A nanobody against a bacterial DUF6922 domain-containing protein

A phenylalanine on one helix of the target, a bacterial DUF6922 domain-containing protein, marked the site: in the starting complex, the nanobody's CDR1 and CDR2 met over this aromatic residue. The structures and the effect of every change were predicted by computation, not measured.

Target sequence: MNILPENLNTLFWDINVQNFDPADYPEYTISRILEYGDENAFAWLKANFSENQIARVIKTNKQLSKKSSNFWAIVYKIPANEIASLTNNVSAV

Starting nanobody: EVQLVESGGGLVQPGGSLTLSCAASGFTFSDHPMAWYRQAPGKKRELVAGIRDDGVNLYMDSVKGRFTISRDNAKNSVYLQMNSLRAEDTAVYYCATSLYDDGYREEVWGQGTLVTVSS

Structure prediction before any mutation:
């Protein structure tokens, strides 16, 4: 039984979604939806994963683009120094 | 100079409507996300709605279906249309963005606009 909603299958173009259980791959699932999802995909994400799981992916996943990370940082009010994809070798003033 | 200036707040009866505007300057508006936050007396500032540079948006659950965030990149402005207002929507509403430049992120906030929902 496929537990990923069919309308989200296009976000996971690199795998066989018929055998895919999102609960077994939380970081991959969360990061893909954060990067490519629309409002409906975000609603599904929030219904199936905790806010702590989502925030941890925002902070730690280096595959998120800088634009995506910047958006989620303002939405979740996460300081830039806690976001791996935004914390480069920027010297302190 | 980066600035965000909110306007459109005021006193409104329950069930009424208001449109908030936020005028942005000093950065490339079309490349950056915008968000509306609010802070009610005695409460922490909370997200109301966010809008990505490509127009994808999201809302906190309690305002979904009543509030609409939108942006006009030609006017460097973000809007919050608030319908079916309730007493619990009373707050100072803040426009915000996150600027990313060369590995450094800066939060920028407006001064806020007060919305009071009272009979």
């Amino acid at each position: 039984m496929n537990i990923l909603p069919e309308n989200l299958n296009t976000l996971f173009w690199d795998i066989n979604v018929q055998n895919f259980d999102p609960a077994d791959y939380p970081e991959y699932t969360i990061s893909r939806i954060l990067e490519y999802g629309d409002e409906n995909a975000f609603a599904w994400l929030k219904a199936n994963f905790s806010e702590n799981q989502i925030a941890r992916v925002i902070k730690t996943n280096k595959q998120l683009s800088k634009k995506s990370s910047n958006f989620w940082a303002i939405v979740y009010k996460i300081p830039a120094n806690e976001i791996a994809s935004l914390t480069n070798n920027v010297s302190a003033v | 100079e980066v600035q965000l200036v909110e306007s459109g707040g005021g006193l409104v009866q329950p069930g009424g409507s208001l449109t908030l505007s936020c005028a942005a300057s000093g950065f490339t508006f079309s490349d950056h996300p915008m968000a509306w936050y609010r802070q009610a007396p005695g409460k922490k500032r909370e997200l109301v709605a966010g809008i990505r540079d490509d127009g994808v948006n999201l809302y906190m659950d309690s305002v979904k279906g009543r509030f609409t965030i939108s942006r006009d990149n030609a006017k460097n402005s973000v809007y919050l249309q608030m319908n079916s207002l309730r007493a619990e929507d009373t707050a100072v509403y803040y426009c915000a963005t996150s600027l990313y430049d060369d590995g450094y992120r800066e939060e920028v906030w407006g001064q806020g606009t007060l919305v009071t929902v009272s009979s």

Residues are numbered sequentially along each chain, without an antibody scheme. The phenylalanine, target F71, formed a hydrophobic patch with I74 and V75. Binder P33, R52 and L58 lay against F71, while binder P33, A96, S98 and E107 surrounded I74. The nanobody framework took part through Y37, L47 and W109. Each candidate was compared with the baseline, the best design up to that point.

1. R105Y, in CDR3, ranked far better than the starting design. The arginine had rested against target A73 and A80 and hydrogen-bonded to the backbone of I78. The tyrosine gave up that bond and packed against target A80 and L86, a nonpolar surface that may suit an uncharged residue better. This candidate became the baseline.

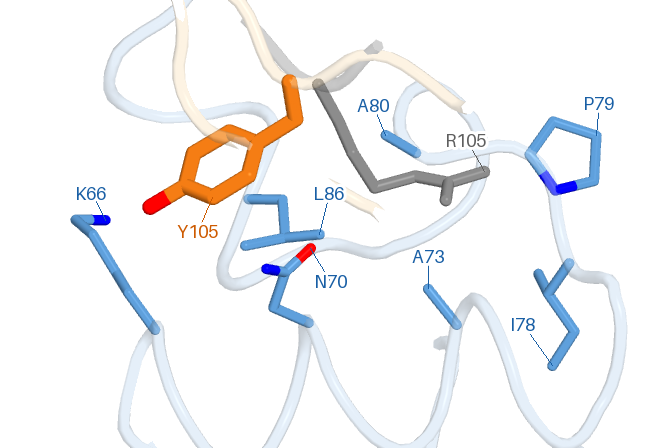
R105Y near target A73, I78, A80 and L86, with the old side chain in gray, the new one in orange and target residues in blue. In every panel, a dashed line is a polar contact in that particular model; a bond that most other predictions lack is treated as absent in the text.

2. N57T, in CDR2, scored about level with the baseline. The asparagine had only grazed target E39 and F42, whereas the threonine hydrogen-bonded to E39. Such a bond competes with water, which may be why it brought no clear gain. N57 was kept.

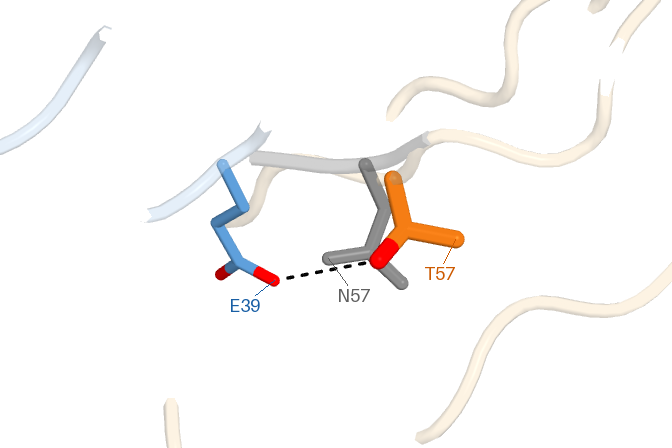
N57T beside target E39.

3. D31F, in CDR1, ranked far worse and was dropped. The aspartate had made only marginal contact with target K67, and the variant could not be placed on the target with confidence. Replacing an acid near a lysine with a bulky hydrophobic ring may have been unfavorable, but no reliable contacts were available to support this.

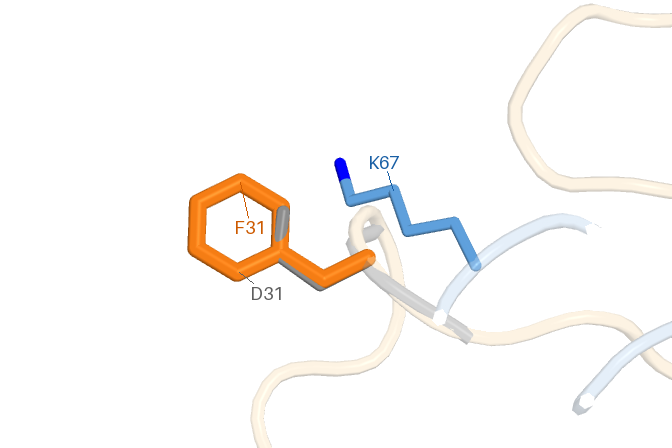
D31F laid onto the earlier design's pose, near target K67.

4. V56R, in CDR2, was predicted to stabilize the complex. The valine had lain against target D38, E39 and F42. The arginine reached the backbone of target E35, Y36 and G37 with hydrogen bonds and leaned on Y36, so a long, positive donor appeared to suit this acidic helix end. Elsewhere, binder D31 gained a salt bridge to target K67, and binder R52 gained hydrogen bonds to target S68 and the L34 backbone. The change was carried forward.

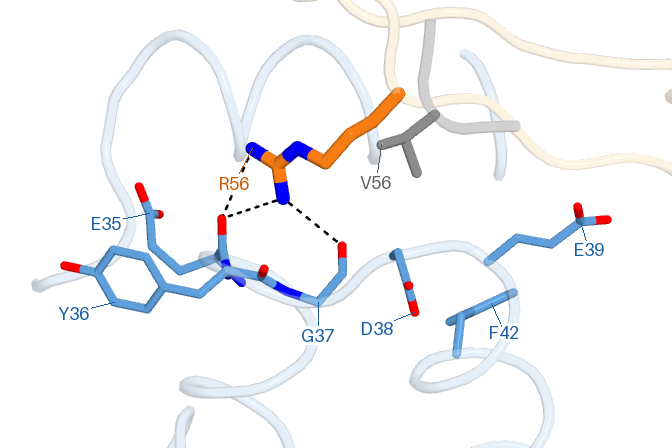
V56R with the target stretch from E35 to E39, and F42.

5. Y105T was predicted to be tolerated, with no clear gain or loss. In this comparison both tyrosine and threonine packed against target A80, which suggested that an aromatic ring was not essential here. The baseline retained Y105.

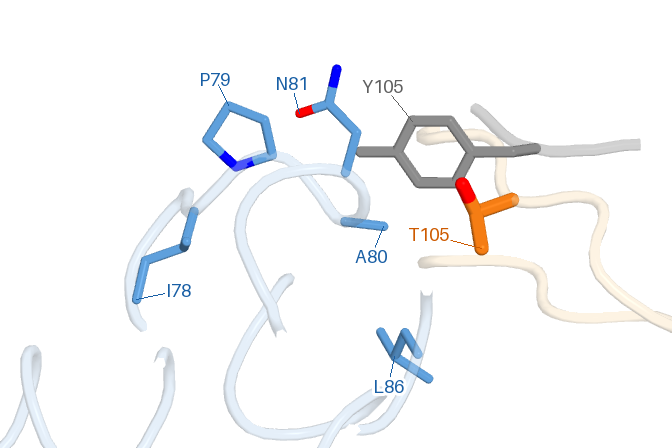
Y105T near target I78, P79, A80, N81 and L86.

6. I51Q, in CDR2, scored below the baseline and was set aside. Both side chains made only glancing contact with target F71, so the interface did not explain the loss. This position usually points into a nanobody's core, where a polar amide could disturb the support for CDR2.

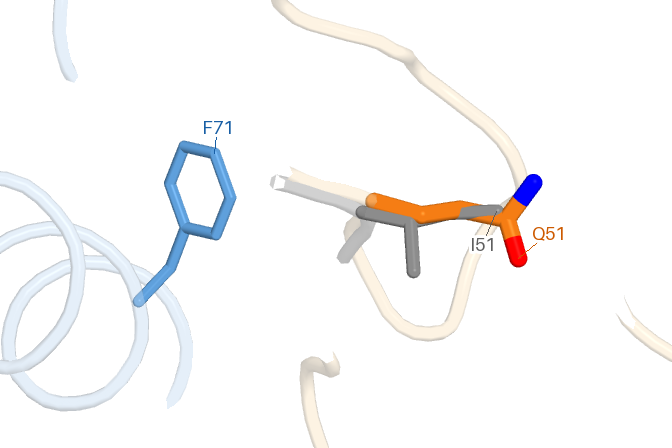
I51Q with target F71.

7. R56Q was predicted to be severely damaging. The arginine had hydrogen-bonded to the backbone of target E35, Y36 and G37, while the glutamine variant yielded no dependable binding arrangement. Glutamine can also donate hydrogen bonds, but it is shorter and neutral, so reach or charge probably mattered. R56 stayed.

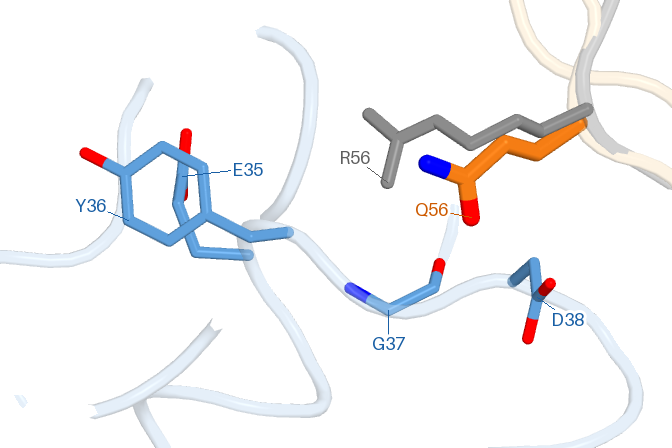
R56Q superimposed on the earlier design's pose, beside target E35, Y36, G37 and D38.

8. L58P, in CDR2, ranked far below the baseline and was rejected. The leucine had covered target F42, F71, W72 and V75. With proline the binder shifted, and this position met target D38, F71 and W72 instead. Binder D31 lost its salt bridge to target K67, and binder R56 its bond to the target G37 backbone. Proline probably both filled the hydrophobic patch poorly and distorted the strand.

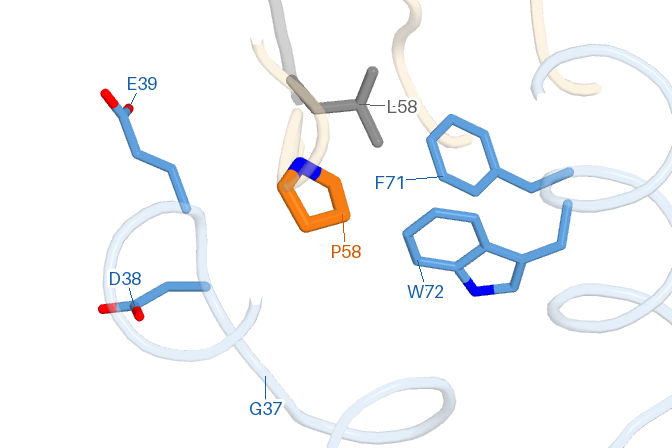
L58P with the old binder laid onto the new pose, near target D38, E39, F71 and W72.

9. Y59K, in CDR2, was predicted to strengthen binding. The tyrosine had packed against target E39 while its backbone hydrogen-bonded to the same residue. Lysine preserved the backbone bond and replaced the packing with a salt bridge, and binder L58 also came into contact with target E39. A complementary charge seemed to serve this glutamate better than a ring. K59 joined Y105 and R56 in the baseline.

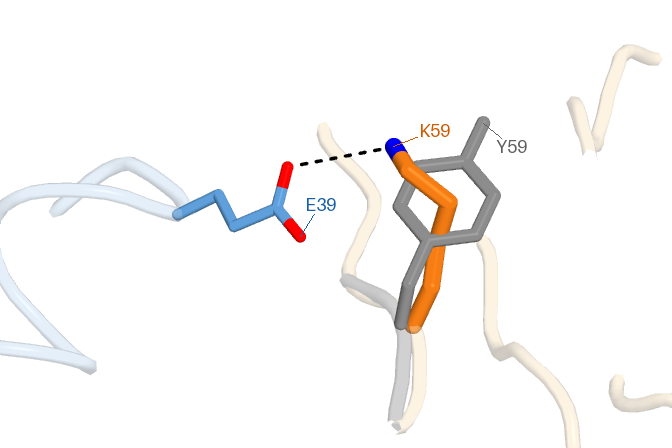
Y59K beside target E39.

10. I51S scored far below the baseline and was discarded. Like isoleucine, serine scarcely met target F71. Binder R52 and S98 gained packing on target S68 and I74, respectively, but binder A35 lost target I74, and binder L58 lost target E39 and W72. These scattered effects suggested that a small polar residue had altered the nanobody's internal packing.

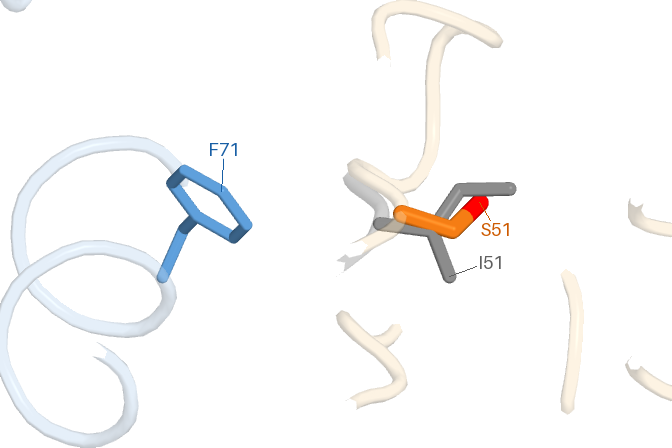
I51S near target F71.

11. T97W, in CDR3, was predicted to destabilize the complex greatly. Neither residue did more than brush target I74. Binder Y105 lost its contacts with target N70 and L86, while binder Y100 settled against L86. The large indole may have rearranged CDR3 without adding a useful contact of its own. T97 was retained.

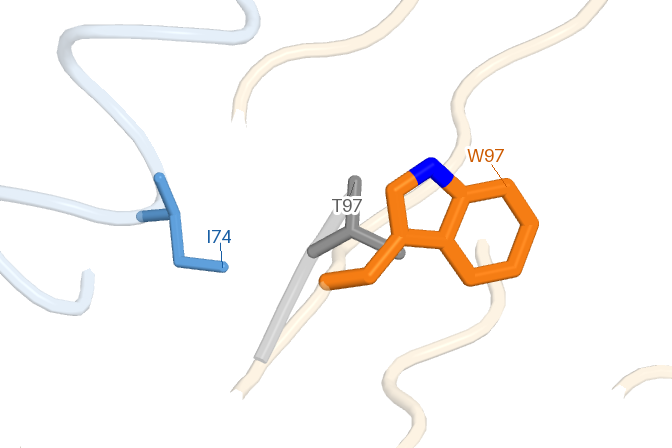
T97W near target I74.

12. L58I ranked about the same as the baseline. Isoleucine kept the leucine's contacts with target F42 and V75 but lost those with E39, F71 and W72. An aliphatic side chain of this size apparently sufficed, even with a smaller footprint. L58 remained in place.

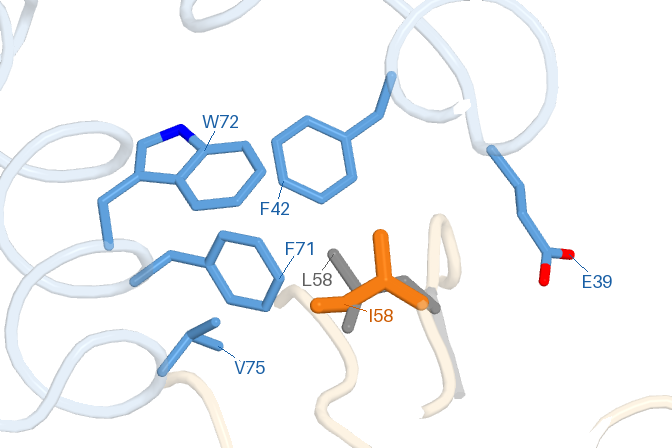
L58I among target E39, F42, F71, W72 and V75.

13. A96K, at the base of CDR3, was predicted to weaken binding sharply. The alanine had sat against target I74, which the lysine hardly touched. Binder A35 also lost target I74, and binder Y37 lost its bond to the target V75 backbone. New contacts from binder R45, S98 and Y100 did not compensate. There was probably no room for a long, charged side chain here, and the change was dropped.

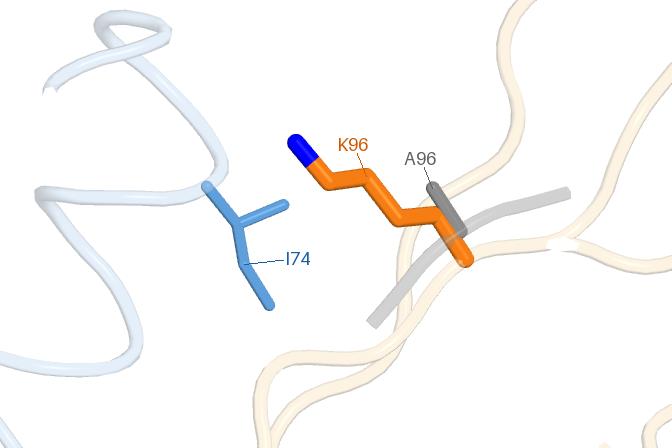
A96K beside target I74.

14. S98T, in CDR3, ranked worse. The serine had hydrogen-bonded to target N70 through both backbone and side chain. Threonine kept the backbone bond, but its side chain merely packed against N70, perhaps because the added methyl group turned the hydroxyl away. The baseline kept S98.

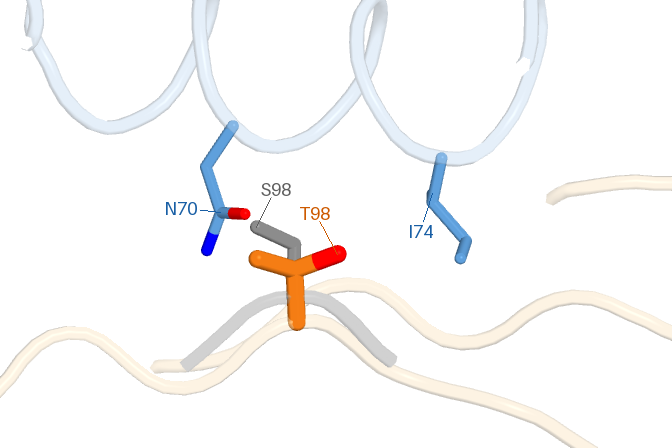
S98T with target N70 and I74.

15. L58Y scored below the baseline and was not adopted. Tyrosine retained the contacts with target E39, F42, F71 and W72 and added a hydrogen bond to the G37 backbone, but it lost V75. Binder A35 and Y105 lost their packing on target I74 and N70, respectively, although binder Y100 gained target K66. The larger, flat ring may have fitted the patch less well than a branched aliphatic group.

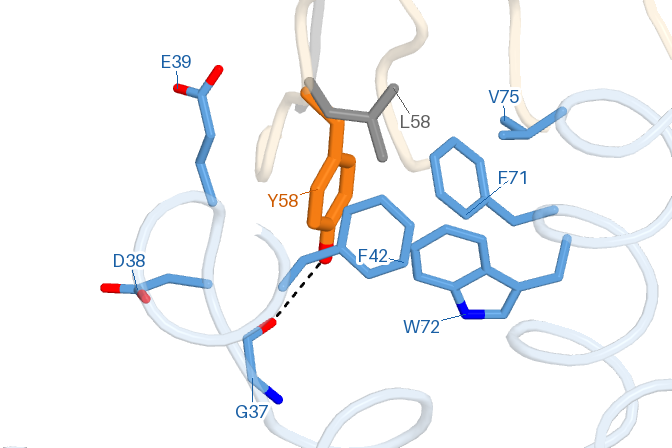
L58Y among target G37, E39, F42, F71, W72 and V75.

16. P33W, in CDR1, was predicted to be highly damaging. Tryptophan touched target N70, F71 and I74 as proline had, and added a hydrogen bond to N70. Binder R52 gained packing on target S68, and binder D61 a salt bridge to target K46. However, binder Y37 lost its bonds to the backbone of target I74 and V75, and binder A35 lost I74, suggesting that the indole wedged the framework away from the helix. P33 stayed.

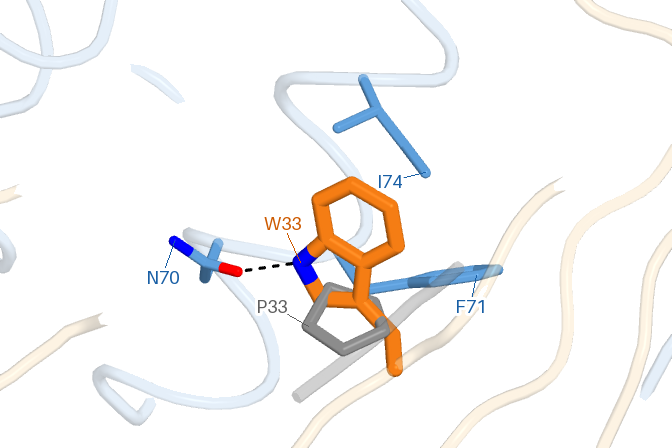
P33W against target N70, F71 and I74.

17. I51R ranked far worse, leaving the baseline unchanged. The isoleucine had only skimmed target F71, and the arginine variant gave no trustworthy placement to inspect. As with glutamine and serine, the loss of a hydrophobic residue supporting the fold was a plausible cause.

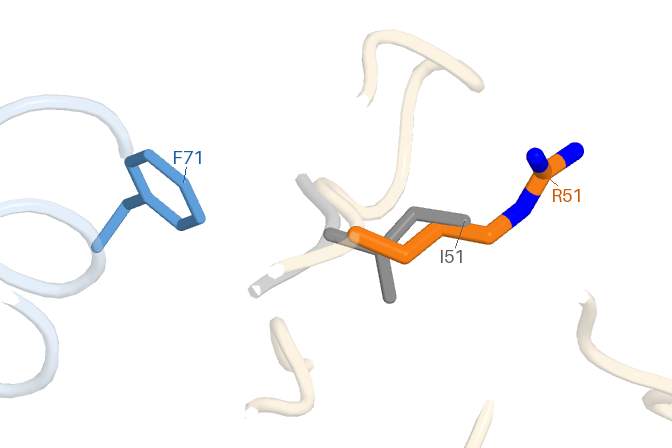
I51R with target F71.

The best design overall was R105Y+V56R+Y59K. It ranked far better than the start, and its interface was predicted with moderate confidence.

Final nanobody: EVQLVESGGGLVQPGGSLTLSCAASGFTFSDHPMAWYRQAPGKKRELVAGIRDDGRNLKMDSVKGRFTISRDNAKNSVYLQMNSLRAEDTAVYYCATSLYDDGYYEEVWGQGTLVTVSS

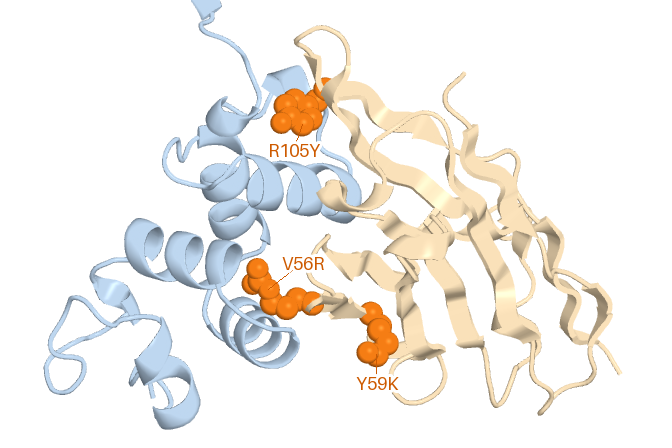
The whole final complex, with the target in pale blue, the binder in pale orange and the side chains that differ from the start as orange spheres.

The predictions favored a binder that fitted closely over target F71, I74 and V75. That meant compact residues at binder positions 33, 35 and 96, with Y37 hydrogen-bonding to the target backbone. At binder position 58, leucine or isoleucine served, and both reached target F42 and V75. Serine was preferred to threonine at binder position 98, opposite target N70.

Around this center, the predictions favored positive residues facing the target's acidic stretch: binder R56 for the backbone from E35 to G37, and binder K59 for E39. Binder D31 and D53 supplied the opposite charge for target K67. Near target A80, tyrosine at binder position 105 outranked arginine, and threonine did about as well as tyrosine.

The predictions disfavored bulk at binder positions 33, 96 and 97, phenylalanine at 31, glutamine at 56, proline or tyrosine at 58, and polar or charged replacements for I51. An added hydrogen bond did not by itself improve a candidate, and binder residues with little target contact, such as I51 and T97, were best left as they were.